# Side-chain replacements in a minibinder against a DksA/TraR zinc finger protein

The target was a bacterial zinc finger DksA/TraR C4-type domain-containing protein, or possibly one domain of it.

Target sequence: MTAQELDLLKEKLLALRQDVFQRLRRLDDDWQELAEKDTEFEEEAQKAGLSELNALLDEREKEEIEAIDRALDKMDAVQYGKCEGCGEPIPLPRLLALPAARFCLACGAKAEEKSRIPPALP

Starting binder sequence: RRRQIRELLRRALERIHRARQFALEAKLRAADEGDLELIEEIDRQLQERIDEIFREYRRKVRAVKSQ

Backbone model:
């Protein structure tokens, strides 16, 4: 992996991380706007705002942040792009599709066998 | 009123999650074929879809507040 490719993937990881917080910020702005225009909602929105944001940070968002931070740590340790199952390089197209990928295709399939298979999408 | 807005929020977040999962599966298929241009196009389309979901959410919230 070239230094330029690594820089691109680092920028993608940082952008993905920021995107999670931007989604939460857009939702918080909507709640604040609601509170400013309705006194009854103002009191309920303030109390529910923090609670609602915590409830909306579901397991998936938390897992995404943890995966991104793990990948960034691997870049600092010069370990990024190595499959955690076999040590072989993860192909660049796979890293471009999933910058926080931990496994190559084969090891990723084994990891899925040991964990719950996700339900079918739409 | 407040219950309606919370439900709109939950639905918007679920729609975003489903769109991200669908896009991820499509990107991984494109990656298996080495189609880097398709990966970038899928990411662009995903961002447009997420923005649309937020706009629809905001519109519905404003309609509820106007009642």

All structures and changes in binding described here were predicted by computation, not measured.

## Step 1. I5N

Binder I5, in the first helix, lay against target W31, L34 and F41 and was replaced with asparagine. Predicted affinity was lower, and the starting design remained the parent sequence. The variant could not be placed reliably on the target, probably because a polar amide suited this hydrophobic patch poorly.

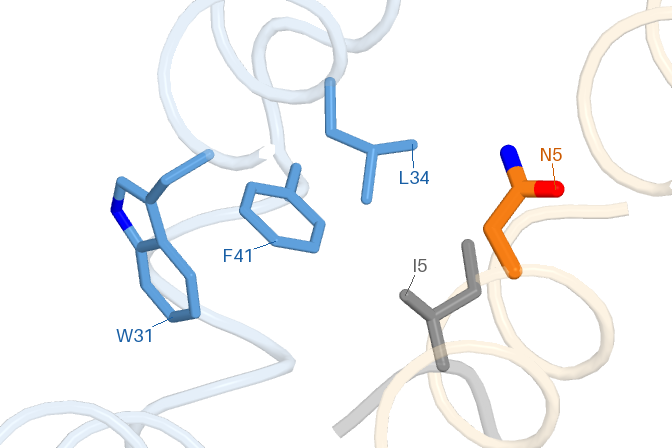
I5N beside target W31, L34 and F41, with the old side chain in gray, the new one in orange and target residues in blue. Dashes in these pictures mark polar contacts in a single prediction; the text follows the consensus of the predictions, so the two can differ.

## Step 2. D32L and R58M

Binder D32 only grazed target L105, while R58, in the second helix, formed a salt bridge with target D30. Together, D32L and R58M were expected to hurt binding, and neither was kept. The binding mode became uncertain. Loss of the salt bridge may have contributed, although the replacements were not tested separately.

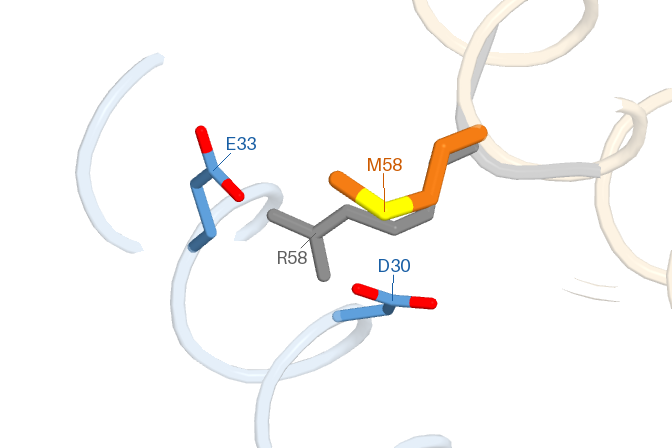
R58M overlaid on the parent pose, near target D30 and E33.

## Step 3. L9A and E14D

Both replacements shortened side chains in the binder's first helix, where L9 contacted target L27, W31 and L56, and E14 had no stable partner. Predicted affinity was much higher, and the variant became the parent sequence.

A9 retained contact only with target L27. D14 formed a salt bridge with target R60, despite lying near the like-charged target D58, and binder I16 came to rest against target R23. The smaller residue at position 9 may have let the helix settle differently, or the new charge pair may have anchored it; their contributions could not be separated.

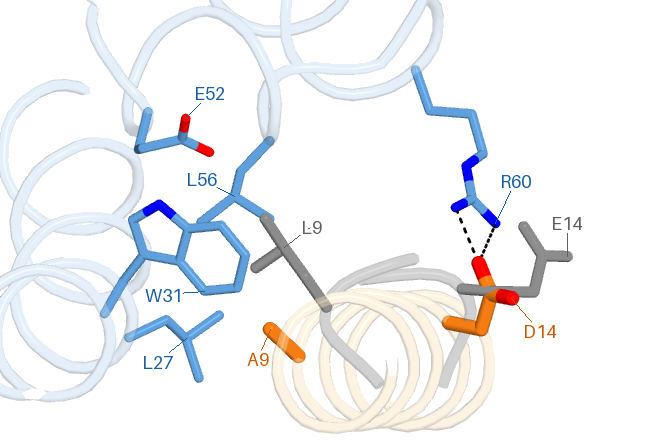
L9A and E14D with target L27, W31, E52, L56 and R60.

## Step 4. F54L

In the binder's second helix, F54 lay against target R23, R26 and L27. With leucine there, the design was expected to be a stronger binder, and F54L was carried forward. L54 kept the contacts with R26 and L27, while binder R2 lost its contact with target W31 and binder R6 its salt bridge with target E52. These losses did not explain the gain, but a smaller hydrophobic side chain may have fitted better against the target helix.

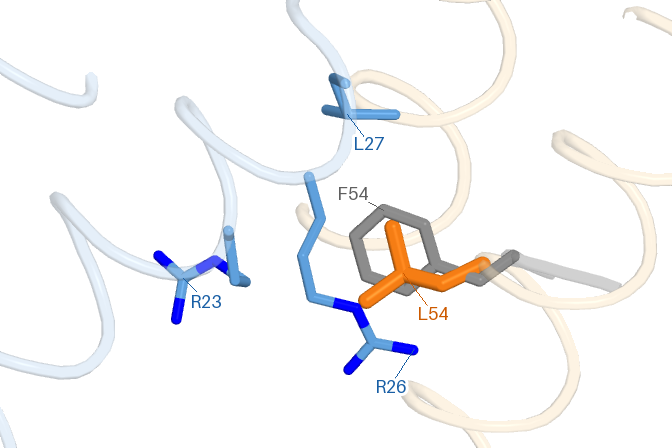
F54L beside target R23, R26 and L27.

## Step 5. Y57F

Binder Y57 rested on target L27 and made a hydrogen bond to its backbone. Y57F, which removed only the hydroxyl, lowered predicted affinity and was discarded. The ring still contacted L27, and salt bridges appeared from binder R2 and R6 to target E52 and from binder R58 to target D30. These apparently did not compensate for the missing hydrogen bond.

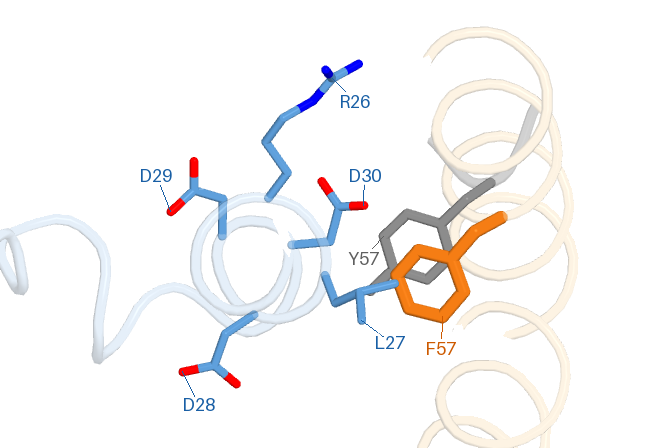
Y57F with target R26, L27, D28, D29 and D30.

## Step 6. A12V

Binder A12, in the first helix, made marginal contact with target L27. Valine in its place was expected to hurt binding severely, so the parent sequence stood. V12 had no consistent target contact, although binder R6 regained its salt bridge with target E52. The contacts did not account for so large a loss; crowding by the branched side chain, or valine's weaker preference for helices, were possible causes.

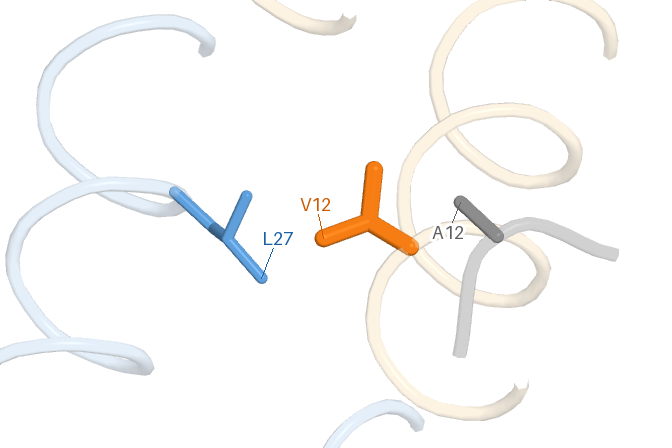
A12V beside target L27.

## Step 7. Y57F and K65L

Y57F again removed the hydroxyl bonded to the backbone of target L27, this time alongside replacement of binder K65, which formed a salt bridge with target D29. Predicted affinity was much lower, and the pair was dropped. No dependable pose emerged. The loss exceeded that from Y57F alone on the same parent sequence, suggesting that the lysine's charge also helped hold the second helix in place.

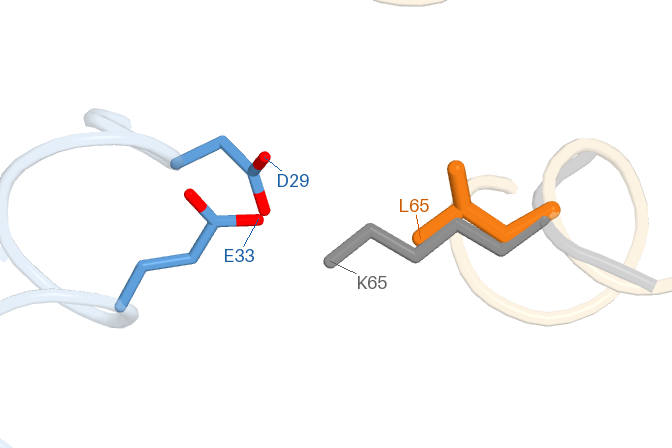
K65L overlaid on the parent pose, near target D29 and E33.

## Step 8. R2F

Binder R2, near the N-terminus, formed a salt bridge with target D30 in the parent sequence. The R2F variant was expected to be a weaker binder and was not retained. F2 nevertheless contacted target W31, F41, E44, A45, A48 and E52, and salt bridges appeared between binder R1 and target D38 and between binder R58 and target D30. The added contacts did not explain the outcome, though arginine may have suited these acidic surroundings better.

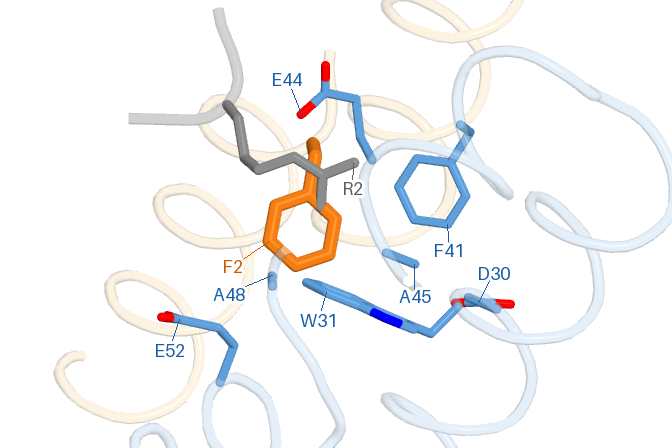
R2F with target D30, W31, F41, E44, A45, A48 and E52.

## Step 9. L28E

Binder L28, late in the first helix, lay against target R94. Glutamate at this position gave a much lower predicted affinity, leaving the parent sequence unchanged. The model no longer settled on a clear binding mode. Although glutamate can pair with arginine, the leucine had probably been using the nonpolar part of R94, close to target A97 and L98, where a charge would be costly to bury.

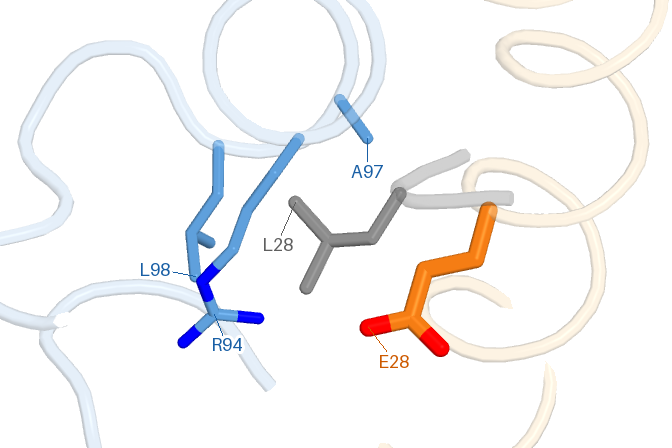
L28E near target R94, A97 and L98.

## Step 10. L13R and R58E

Binder L13 contacted target L24, L27 and E61, while binder R58 only brushed target R26, Q32 and E36. The combination of L13R and R58E was expected to help binding and became the parent sequence.

R13 kept contact with target L27 and E61, adding a salt bridge with E61 and a hydrogen bond to the backbone of target L56. E58 formed a salt bridge with target R26, and binder L24 gained contact with target L121. Arginine's long stem could plausibly stand in for leucine while its tip reached polar partners, and E58 turned a like-charge pairing into a complementary one. Either or both could have produced the gain.

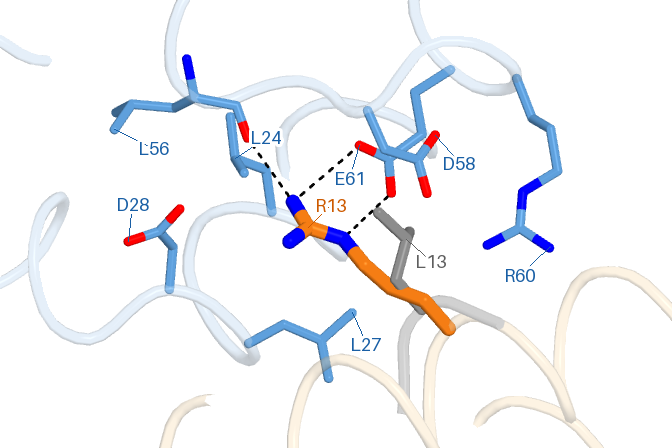
L13R with target L24, L27, D28, L56, D58, R60 and E61.

## Step 11. I5V

By this point, binder I5 made only a glancing contact with target D29. Shortening it to valine left predicted affinity essentially unchanged, and the parent sequence was kept. V5 had no persistent partner, suggesting that this position contributed little in the current pose.

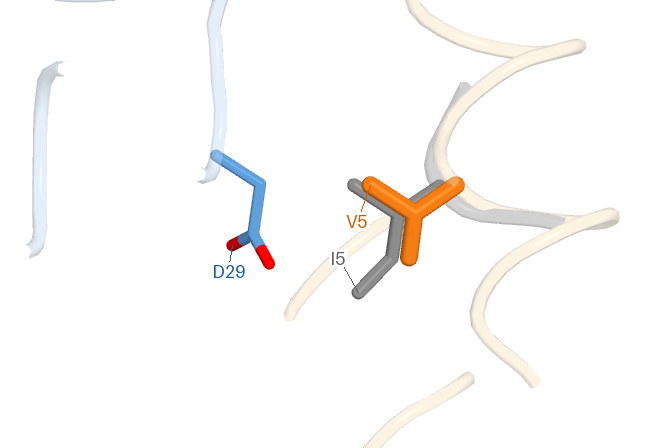
I5V near target D29.

## Step 12. I5V and L28H

I5V, at the marginal contact with target D29, was combined with replacement of binder L28, which lay against target R94. This variant was expected to be a far weaker binder and was set aside. The pose shifted: H28 contacted target L98, V5 remained unengaged, and binder L24 lost target L121. Because I5V alone had been neutral, L28H was the likely cause. Like glutamate, histidine seemed a poor substitute for an aliphatic side chain here.

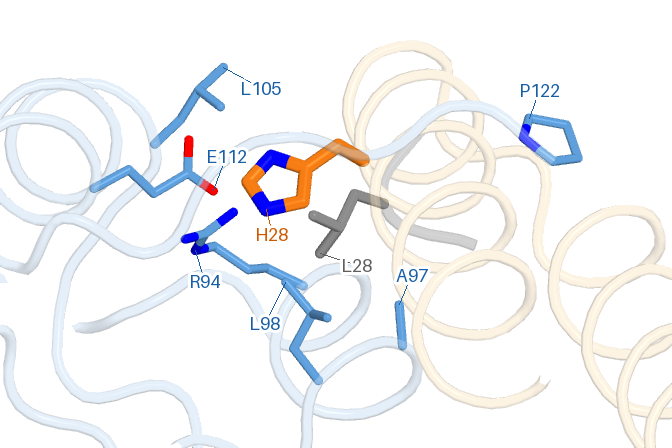
L28H with target R94, A97, L98, L105, E112 and P122.

## Step 13. Y57F

Y57F was tested on the parent sequence containing R13 and E58, in which binder Y57 still contacted target L27 and bonded to its backbone. Predicted affinity was much lower, and tyrosine was retained. This time the variant could not be positioned with confidence, which reinforced the inference that the hydroxyl helped fix the binder on the target.

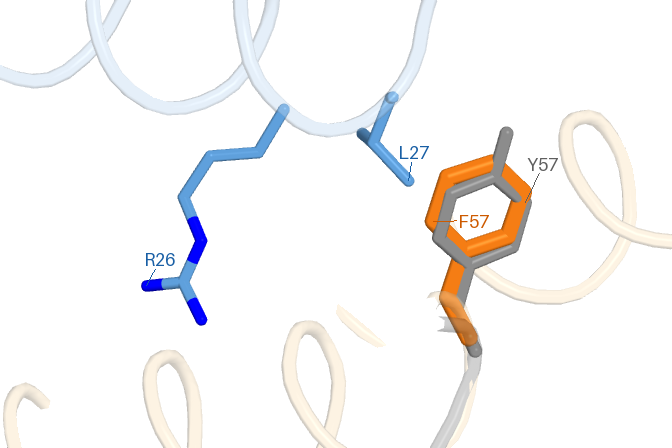
Y57F overlaid on the parent pose, beside target R26 and L27.

## Step 14. D51E and Y57W

Both replacements enlarged residues in the binder's second helix: D51, salt-bridged to target R26, and Y57, hydrogen-bonded to the target L27 backbone. They were expected to hurt binding and were not adopted. E51 preserved the salt bridge, while W57 lay against R26 and L27 without the hydrogen bond. Binder L24 lost target L121, and binder I50 lost target R23. A larger ring apparently could not substitute for the hydroxyl, although D51E may also have contributed.

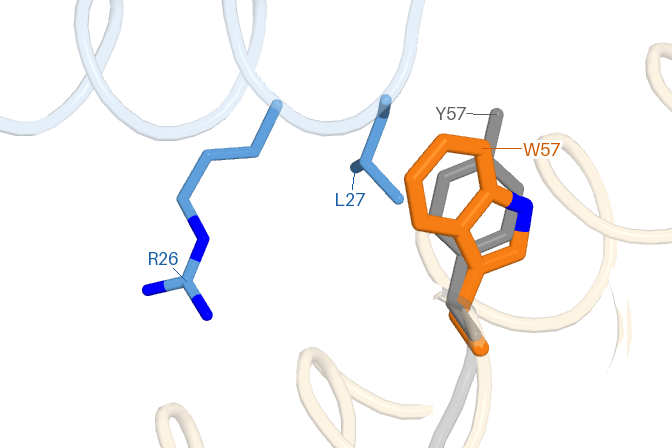
Y57W beside target R26 and L27.

## Step 15. A9D and D32H

Binder A9 and D32 now made only slight contact with target L27 and L105, respectively. With A9D and D32H, predicted affinity was about the same, so the parent sequence stayed. Both new residues remained just as peripheral, and binder L24 lost its contact with target L121. The two positions appeared tolerant, unless opposing effects had cancelled.

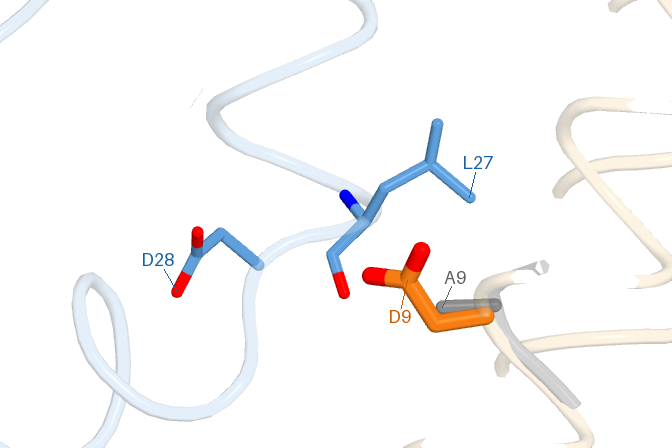
A9D near target L27 and D28.

## Step 16. I16Q and Y57W

Binder I16 lay against target R23, and binder Y57 was bonded to the backbone of target L27. Replacing them with glutamine and tryptophan gave a design expected to be a weaker binder, which was not taken forward.

Q16 only skimmed target R23 and L27, and W57 again contacted target R26 and L27 without the hydrogen bond. Binder R2, A12 and R13 gained interactions with target D29, L27 and D58, respectively. However, binder R20 and D51 lost their salt bridges with target E64 and R26, and binder I50 left target R23. Looser packing around R23 and the absent hydroxyl were both plausible causes.

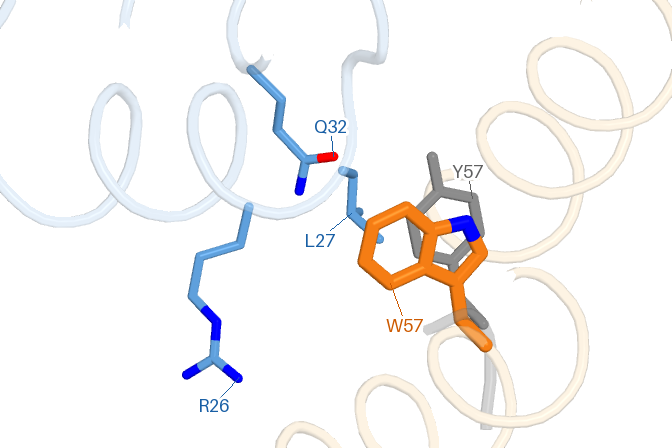
Y57W with target R26, L27 and Q32.

## Step 17. K27E and E58Y

Binder K27 contacted target A97 and hydrogen-bonded to its backbone, while binder E58 formed a salt bridge with target R26. K27E with E58Y sharply lowered predicted affinity, and the parent sequence was unchanged. No reliable complex was obtained. Glutamate could not donate lysine's hydrogen bond, and tyrosine lacked the charge to pair with R26, so either loss might have been responsible.

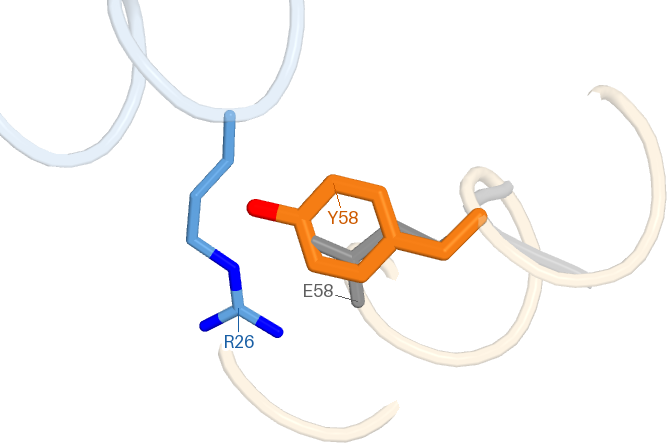
E58Y overlaid on the parent pose, beside target R26.

## Step 18. L54Q and E58W

Binder L54 rested against target R26 and L27, and binder E58 paired with the charge of R26. L54Q and E58W together were expected to hurt binding and were discarded.

Q54 contacted only R26. W58 lay against target R26, D29 and Q32 and bonded to the R26 backbone, but the salt bridges from binder positions 51 and 58 were both gone. Binder L24 also lost target L121, while binder A12 gained target L27 and binder R13 paired with target D58. The new contacts probably did not offset weaker hydrophobic coverage of L27 and the lost charge pairs at R26.

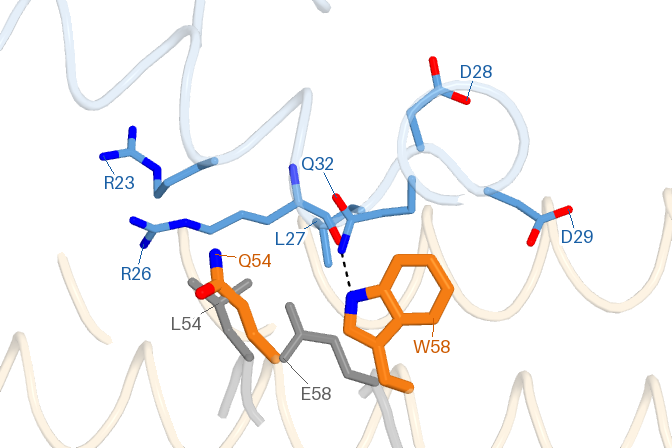
L54Q and E58W with target R23, R26, L27, D28, D29 and Q32.

## Best design and preferences of the target

The best design came from step 10 and carried L9A, L13R, E14D, F54L and R58E. Its interface was modelled with confidence, and its predicted affinity was much higher than that of the starting design.

Final binder sequence: RRRQIRELARRARDRIHRARQFALEAKLRAADEGDLELIEEIDRQLQERIDEILREYERKVRAVKSQ

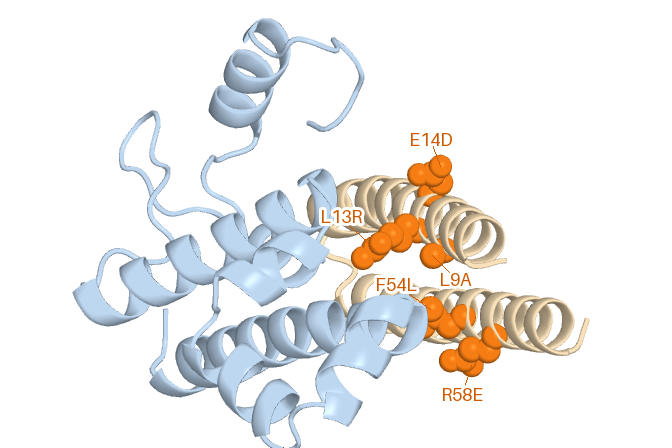
The final complex, with the target in pale blue, the binder in pale orange and side chains that differ from the start as orange spheres.

Along the target helix bearing R23, R26 and L27, the predictions favored tyrosine at binder position 57 for its backbone hydrogen bond, and leucine over phenylalanine at 54. Hydrophobic binder I16 and I50 covered target R23. Complementary charges surrounded this patch: binder D51 and E58 met target R26, while binder R13, D14, R20 and K65 met target E61, R60, E64 and D29, respectively. These pairings were not tested individually.

At the patch spanning target P93 to L98, the predictions favored leucine at binder position 28, supported by nonpolar binder L24, A31, L36 and I39, with binder K27 donating a hydrogen bond to the target A97 backbone.

The changes to avoid, according to the predictions, were loss of the hydroxyl at binder position 57, polar residues at 28, valine at 12 and phenylalanine at 2. Binder positions 5, 9 and 32 appeared more permissive in the final pose. Larger aromatic side chains added contacts without raising predicted affinity, whereas the favored designs combined compact hydrophobic packing with matched charges and backbone hydrogen bonds.